# Fitting a nanobody to a greasy, loop-rich face

Let me start with a phenylalanine. It sits in a loop near the front end of our target, beside a proline, and its aromatic ring offers a binder a broad, oily surface. Around it lie valines, an isoleucine, several alanines and a few polar loop residues. The target is a DUF6296 family protein from an unclassified Streptomyces, possibly just one domain of it. The binder is a nanobody, which reaches out with three loops, CDR1, CDR2 and CDR3.

Everything here was computed: the complexes are predicted structures, and each verdict on binding was read from those models, not from a measurement.

The target sequence: MPRRYELVFPGGLEGGQDTVEVTVTGRTGPGGHPIYEDATGIVQAEISDRSEVRVLATGAGQDPAHGVTARPLAS

The starting nanobody: EVQLAESGGGLVEPGGSLRLSCAASGRTSGILFMGWGRQAPGKQRELVATIDNDGKGKYVDSVKGRFTISRDNAKNTVYLQMNSLKPEDTAVYYCNAFWLNEAGYLALSWGQGTQVTVSS

Computed backbone of the complex, before any changes:
Amino acid sequence: MPRRYELVFPGGLEGGQDTVEVTVTGRTGPGGHPIYEDATGIVQAEISDRSEVRVLATGAGQDPAHGVTARPLAS
Amino acid sequence: EVQLAESGGGLVEPGGSLRLSCAASGRTSGILFMGWGRQAPGKQRELVATIDNDGKGKYVDSVKGRFTISRDNAKNTVYLQMNSLKPEDTAVYYCNAFWLNEAGYLALSWGQGTQVTVSS
């Protein structure tokens, strides 16, 4: 699994979509895949070996990451 | 759609302080996180601080102890108090919001940015 990904969000600017860089944490998410987090640690995502993304919201509920994609980064 | 308006940037000497504000409007009930990023000349935009709906803030290591993020949920406004500013903090600072749109997709919005310049 890549050490870093870019999470690509819908509604970004044309050609330069809004992205957030995330780095592997060593923890495993509820789906059994590694957890990645942004530099602040508050935006967390589980990313499968097929680059499928589940954004893990803090607080009362987890929200599936509809429309968010993961693009691997060279380490 | 969420619209974000930043203010509070300016020119300050090293060691000085600035307080940035960001007011959110539009579909604010869907906001999950708000925060701040910055883009220095020739560099990629990076997240700096993020705050959740409970008011818990998190920071990148380079600003911990110097920057404080806070929010006023009644006003849908987020603040970044920047103390002990250094020349390397010079950047355009952008407010952001992670929010659920009408279709239930998570979206990321950025404001237009406010310039912070730290120089002697």

Numbers run straight along each chain. The phenylalanine is Phe9 of the target, and Pro10 is its neighbor. Each candidate was compared with the parent, meaning the best design up to that point.

## 1. T50L

The first candidate changed Thr50, in the binder's CDR2, to leucine. Here's my read on T50L: probably a large gain in affinity. The starting design had no reliably placed complex, so we can't say what Thr50 was touching. With the change, Leu50 lay against the target's Ile42. Leucine is larger and greasier than threonine, which plausibly suited that neighbor. T50L was carried forward as the new parent.

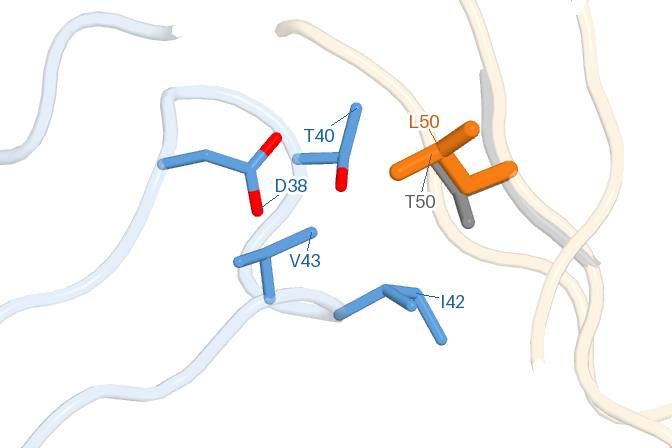
T50L in close-up, with the old side chain in gray, the new one in orange, and the target's Asp38, Thr40, Ile42 and Val43 in blue. Only one of the repeated predictions is pictured each time, with dashes for its possible hydrogen bonds; the description keeps to bonds found in a majority of the models.

## 2. Y105W

Next came a change in CDR3, tyrosine to tryptophan at 105. The modelled interaction made by the Y105W variant lost strength against the parent. Both side chains rested on the target's His66 and Gly67, so the local contacts barely explain the result. Elsewhere, the binder's Phe33 lost Val43 and its Lys58 lost Gly41. Perhaps the bulkier ring disturbed the fit at a distance. The parent stayed.

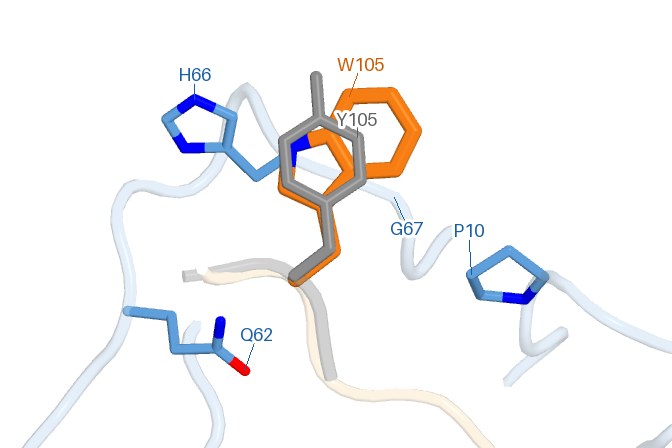
Y105W in close-up, with the target's Pro10, Gln62, His66 and Gly67.

## 3. F33H

This candidate replaced Phe33, in CDR1, with histidine. With F33H made, binding to the target was likely to be poorer. Phe33 had covered the target's Ile42 and Val43; His33 kept only Ile42, and Lys58 again lost its contact with Gly41. Histidine is more polar than phenylalanine, a likely handicap beside two aliphatic side chains. The change was dropped.

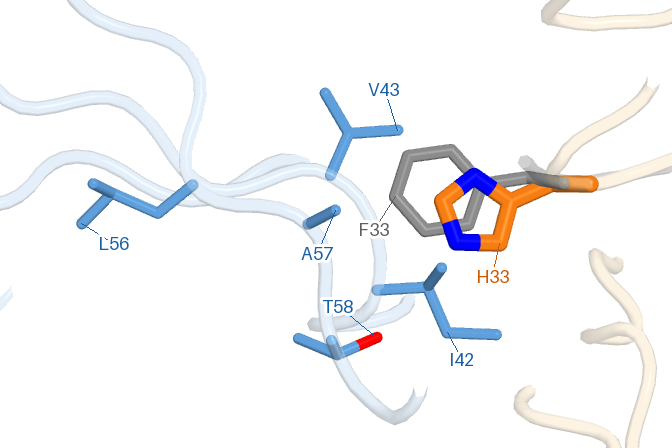
F33H in close-up, with the target's Ile42, Val43, Leu56, Ala57 and Thr58.

## 4. L108V

Leu108, toward the end of CDR3, became valine. Bearing the L108V substitution, the binder was predicted to bind the target less strongly. The contacts don't show why. Both side chains met the target's Phe9 and Asp18, and the binder's Arg45 even gained a hydrogen bond to the backbone of Gln17. Valine is smaller, so it may have filled the space less well, but that is only an inference. The parent was kept.

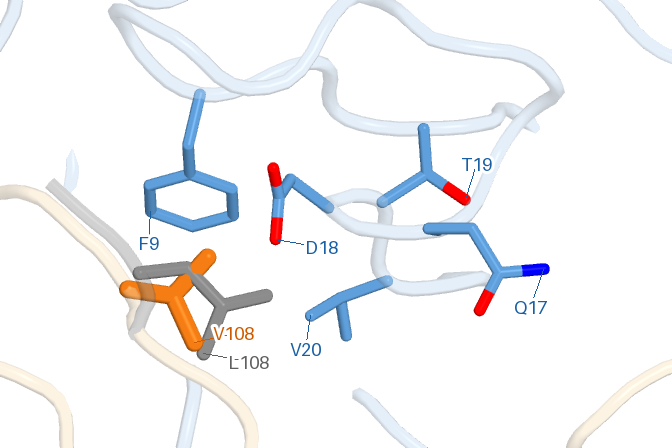
L108V in close-up, with the target's Phe9, Gln17, Asp18, Thr19 and Val20.

## 5. L32H

Back in CDR1, Leu32 was changed to histidine. Edited by L32H, the binder was expected to hold the target less strongly. Leu32 had rested against the target's Thr58. The histidine side chain instead made a hydrogen bond to Thr58's backbone, while the neighboring Phe33 lost Val43. A new polar contact evidently didn't make up for what was lost, perhaps because leucine's greasy surface mattered more. The change was not kept.

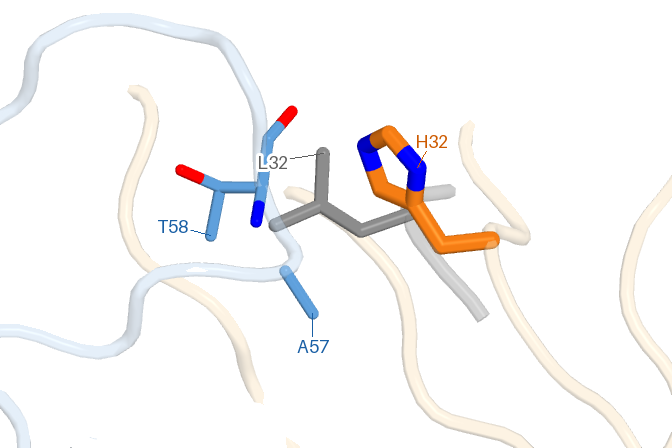
L32H in close-up, with the target's Ala57 and Thr58.

## 6. A107I

Ala107 of CDR3 was changed to isoleucine. Summary for A107I: a large improvement, as predicted. The small alanine had only grazed the target's Phe9 and Pro10. Isoleucine settled firmly against Pro10. The extra hydrophobic bulk probably covered more of that proline. A107I joined T50L in the new parent.

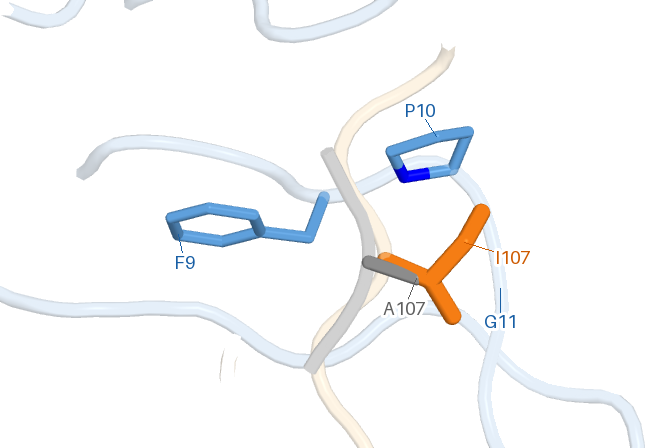
A107I in close-up, with the target's Phe9, Pro10 and Gly11.

## 7. L32F/F33I/Y105E/L106I

Four changes came together here: L32F and F33I in CDR1, Y105E and L106I in CDR3. Here's my read on L32F/F33I/Y105E/L106I: probably a gain in affinity.

Phe32 now lay on the target's Thr58, where Leu32 had brushed Ala57. Ile33 held the same Ile42 and Val43 as Phe33 had. Glu105 kept Pro10 but gave up His66 and Gly67. Ile106 matched Leu106 exactly, against Phe9, Val55, Ala65 and Val68, with a backbone-to-backbone hydrogen bond to His66. Beyond the changed positions, the binder's Leu50 gained Thr40, and its Leu100 gained Thr58 and Ala60.

With four changes at once, no single one can take the credit. All four went into the new parent.

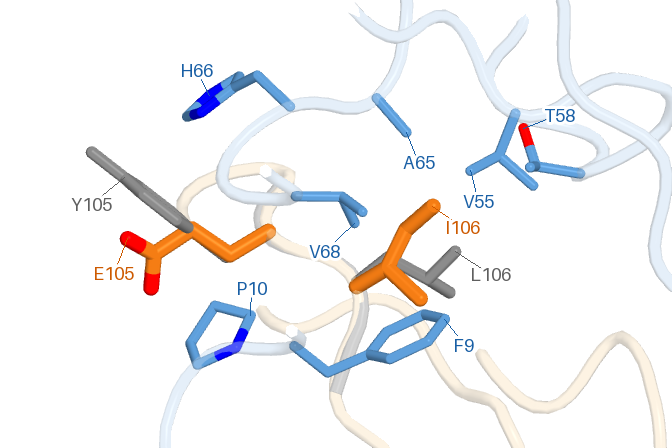
L106I and Y105E in close-up, with the target's Phe9, Pro10, Val55, Thr58, Ala65, His66 and Val68.

## 8. I106K

Ile106 was then changed to lysine. The computed interaction made by the I106K variant lost a great deal of strength against the parent. Lys106 still touched the target's Phe9 and Val55, and its side chain made a hydrogen bond to the backbone of Pro64. But Ala65, Val68 and the backbone pairing with His66 were gone. Ile33 and Leu100 lost contacts too. A positive charge among greasy side chains is a likely reason. The parent was unchanged.

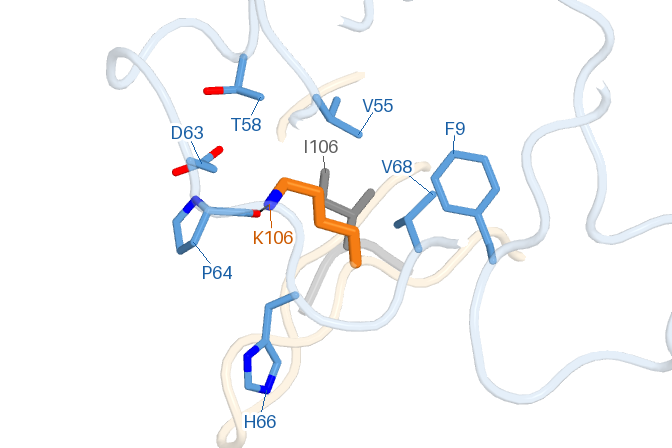
I106K in close-up, with the target's Phe9, Val55, Thr58, Asp63, Pro64, His66 and Val68.

## 9. K58W

Lys58, in CDR2, was changed to tryptophan. With K58W made, binding to the target was likely to be much poorer. Lys58 had lain along the target's Thr40, Gly41 and Ile42; Trp58 kept only Ile42. The framework residue Leu47 gained Val20, but Ile33, Leu50 and Phe98 each lost a contact. The large ring system probably could not settle where the slimmer lysine chain had. The lysine stayed.

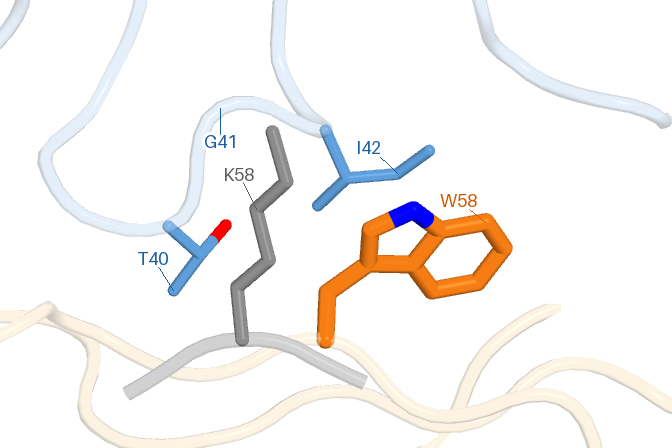
K58W in close-up, with the target's Thr40, Gly41 and Ile42.

## 10. F32E

In CDR1, Phe32 was swapped for glutamate. Bearing the F32E substitution, the binder was predicted to bind the target far less strongly. Glu32 still touched the target's Thr58, so the direct contact survived. What went missing was nearby: Ile33 lost Val43, and Leu100 lost Thr58 and Ala65. Trading an aromatic ring for a negative charge probably unsettled this mostly hydrophobic patch. The parent stood.

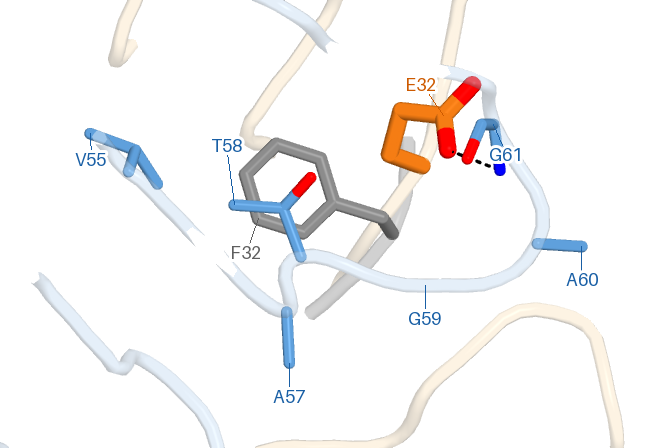
F32E in close-up, with the target's Val55, Ala57, Thr58, Gly59, Ala60 and Gly61.

## 11. L50Q

Now back to CDR2, where Leu50 became glutamine. Edited by L50Q, the binder was expected to hold the target far less strongly. Gln50 touched the same Thr40 and Ile42 as leucine had, and the binder's Leu47, Val60 and Trp110 gained contacts. Yet Ile33 lost Val43, and Leu100 lost Thr58 and Ala60. The polar end of glutamine likely sat poorly beside Ile42. The change was set aside.

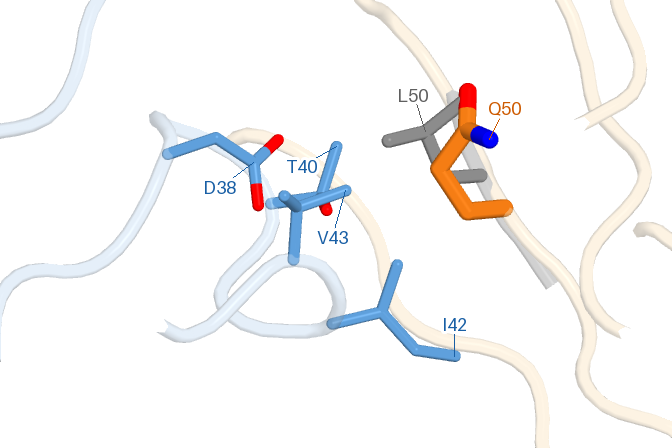
L50Q in close-up, with the target's Asp38, Thr40, Ile42 and Val43.

## 12. G104S

Gly104, in CDR3, was changed to serine. Summary for G104S: a neutral change, by prediction. In both versions, residue 104 paired backbone to backbone with the target's His66. Serine adds only a small side chain, and the contact that mattered here came from the backbone, which would fit the result. With nothing gained, the parent kept its glycine.

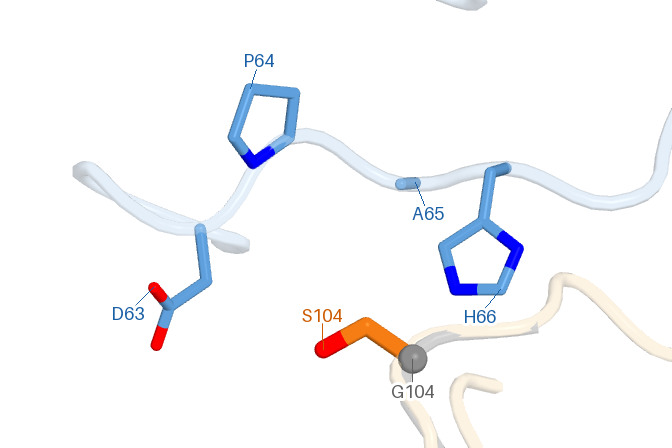
G104S in close-up, with the target's Asp63, Pro64, Ala65 and His66.

## 13. L50Y

Leu50 was changed again, this time to tyrosine. Here's my read on L50Y: probably a large loss in affinity. Tyr50 actually touched more of the target, adding Asp38 and Val43 to Thr40 and Ile42. But Leu100 lost all three of its partners, Thr58, Ala60 and Ala65. The larger ring may have gained ground locally while shifting the rest of the interface. Leucine was retained.

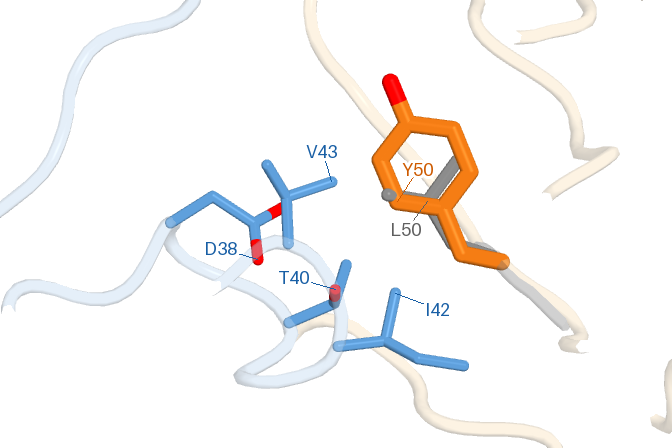
L50Y in close-up, with the target's Asp38, Thr40, Ile42 and Val43.

## 14. F32Q/I33F/L50T/I106L

This candidate combined four changes: F32Q, I33F, L50T and I106L. The modelled interaction made by the F32Q/I33F/L50T/I106L variant lost a great deal of strength against the parent. Gln32 left Thr58 and only skimmed Gln62. Phe33 gained Thr58 but gave up Val43. Thr50 lost Thr40, and Leu106 lost Val68. Leu100 also lost Thr58 and Ala60. The blame can't be divided among the four, though two of them put polar side chains where greasy ones had been. None was adopted.

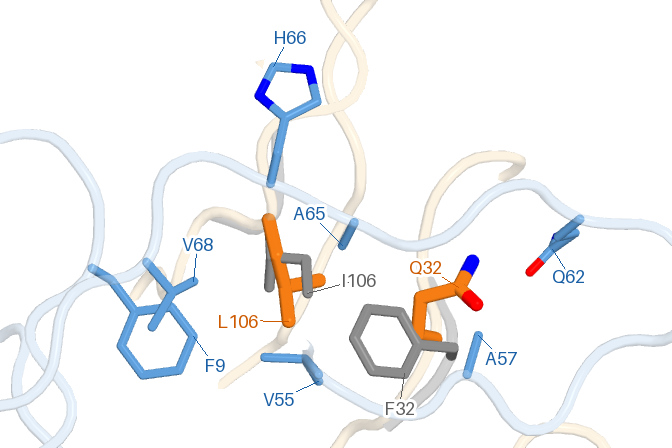
I106L and F32Q in close-up, with the target's Phe9, Val55, Ala57, Gln62, Ala65, His66 and Val68.

## 15. I107L

Ile107 was changed to leucine. With I107L made, binding to the target was likely to be comparable. Both side chains rested on the target's Pro10. They are equally greasy and nearly the same size, so it makes sense that either would serve. The parent kept isoleucine.

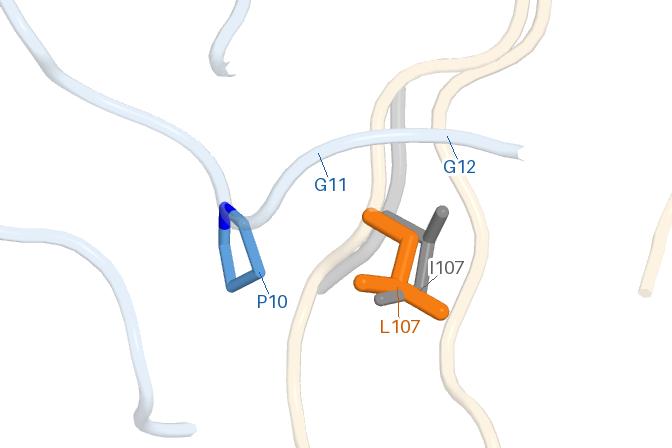
I107L in close-up, with the target's Pro10, Gly11 and Gly12.

## 16. L50A

Leu50 was cut down to alanine. Bearing the L50A substitution, the binder was predicted to bind the target far less strongly. Ala50 held on to Ile42 but lost Thr40. Leu47 and Val60 gained contacts, while Ile33 lost Val43 and Leu100 lost Thr58 and Ala65. Alanine is hydrophobic but small, and it probably left space unfilled. The parent remained.

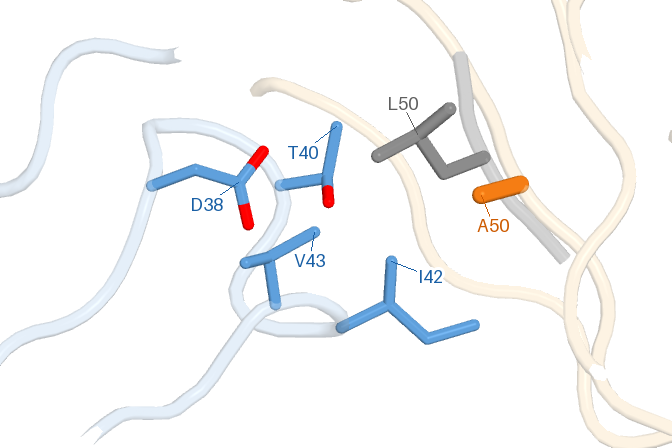
L50A in close-up, with the target's Asp38, Thr40, Ile42 and Val43.

## 17. L50M

Leu50 was also tried as methionine. Edited by L50M, the binder was expected to hold the target less strongly, though the drop was smaller than with glutamine, tyrosine or alanine. Met50 exchanged Thr40 for Val43 and kept Ile42. Ile33 lost Val43, and Leu100 lost Thr58 and Ala65. Methionine is hydrophobic and similar in size, but its longer, unbranched chain may have fitted less neatly. Leucine stayed.

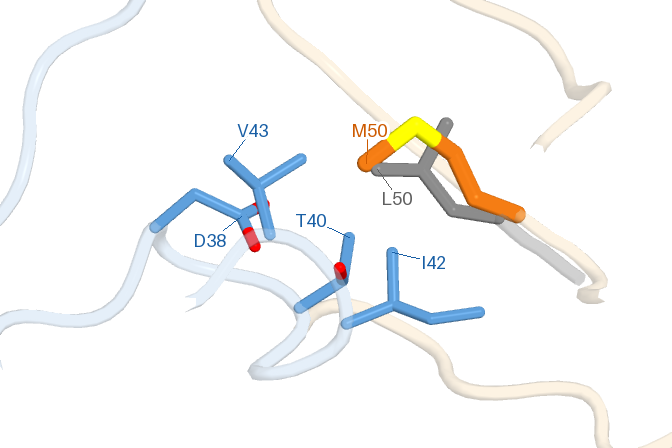
L50M in close-up, with the target's Asp38, Thr40, Ile42 and Val43.

## 18. I106W

Here Ile106 gave way to tryptophan. Summary for I106W: a setback, by prediction. Trp106 reached Ala57 and Ala60 as well as Phe9, Val55 and Ala65, and Phe32 gained Gly59 and Ala60. But Val68 was lost, along with the backbone hydrogen bonds that residues 106 and 103 had made to His66. The ring was probably too bulky for the strand of contacts around it. Isoleucine was kept.

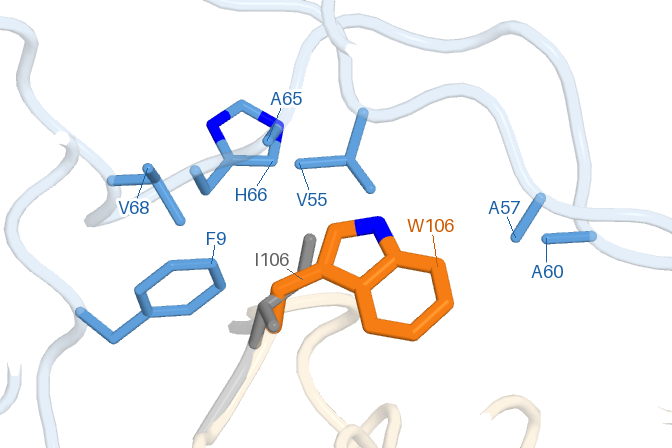
I106W in close-up, with the target's Phe9, Val55, Ala57, Ala60, Ala65, His66 and Val68.

## The best design and what this target wants

The best design overall was the four-change candidate, L32F/F33I/Y105E/L106I, built on T50L and A107I. It was predicted to bind far better than the starting nanobody, with a confidently modelled interface.

The final nanobody: EVQLAESGGGLVEPGGSLRLSCAASGRTSGIFIMGWGRQAPGKQRELVALIDNDGKGKYVDSVKGRFTISRDNAKNTVYLQMNSLKPEDTAVYYCNAFWLNEAGEIILSWGQGTQVTVSS

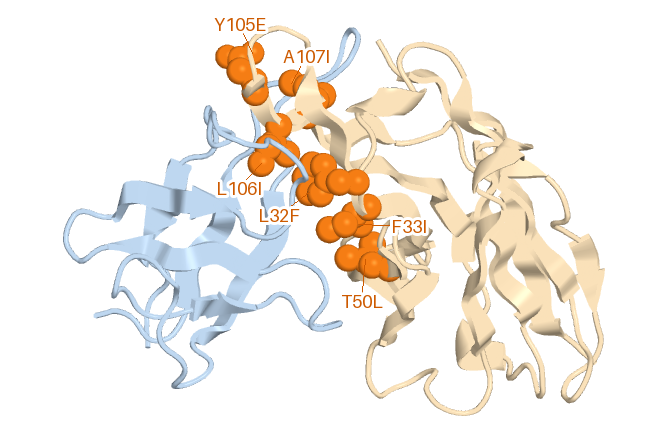
The whole final complex, with the target in pale blue, the binder in pale orange, and the side chains that differ from the start as orange spheres.

So what did the predictions favor? At position 50, leucine, against Thr40 and Ile42: every replacement tried alone fared worse, whether polar, small, aromatic or merely longer. At 106, they favored isoleucine, among Phe9, Val55, Ala65 and Val68, with its backbone paired to His66. Lysine and tryptophan both cost that pairing. Leucine there was tested only alongside other changes, so its own effect remains open.

At 107, a mid-sized greasy side chain over Pro10 was favored, and isoleucine and leucine looked interchangeable. Position 108 favored leucine over valine beside Phe9 and Asp18. At 58, lysine did better than tryptophan along Thr40 to Ile42. Position 104 tolerated glycine or serine.

In CDR1, the advice is to keep 32 and 33 hydrophobic, near Thr58 and near Ile42 and Val43. Histidine hurt at either position, and glutamate hurt badly at 32. Whether phenylalanine truly beats leucine at 32, or isoleucine beats phenylalanine at 33, was never isolated. Nor was glutamate at 105, though tryptophan there looked worse than tyrosine.

Above all, the predictions warned against putting charge or polarity into the greasy center, and against counting local contacts alone. Several changes kept or even added contacts where they were made, while Ile33 or Leu100 lost theirs.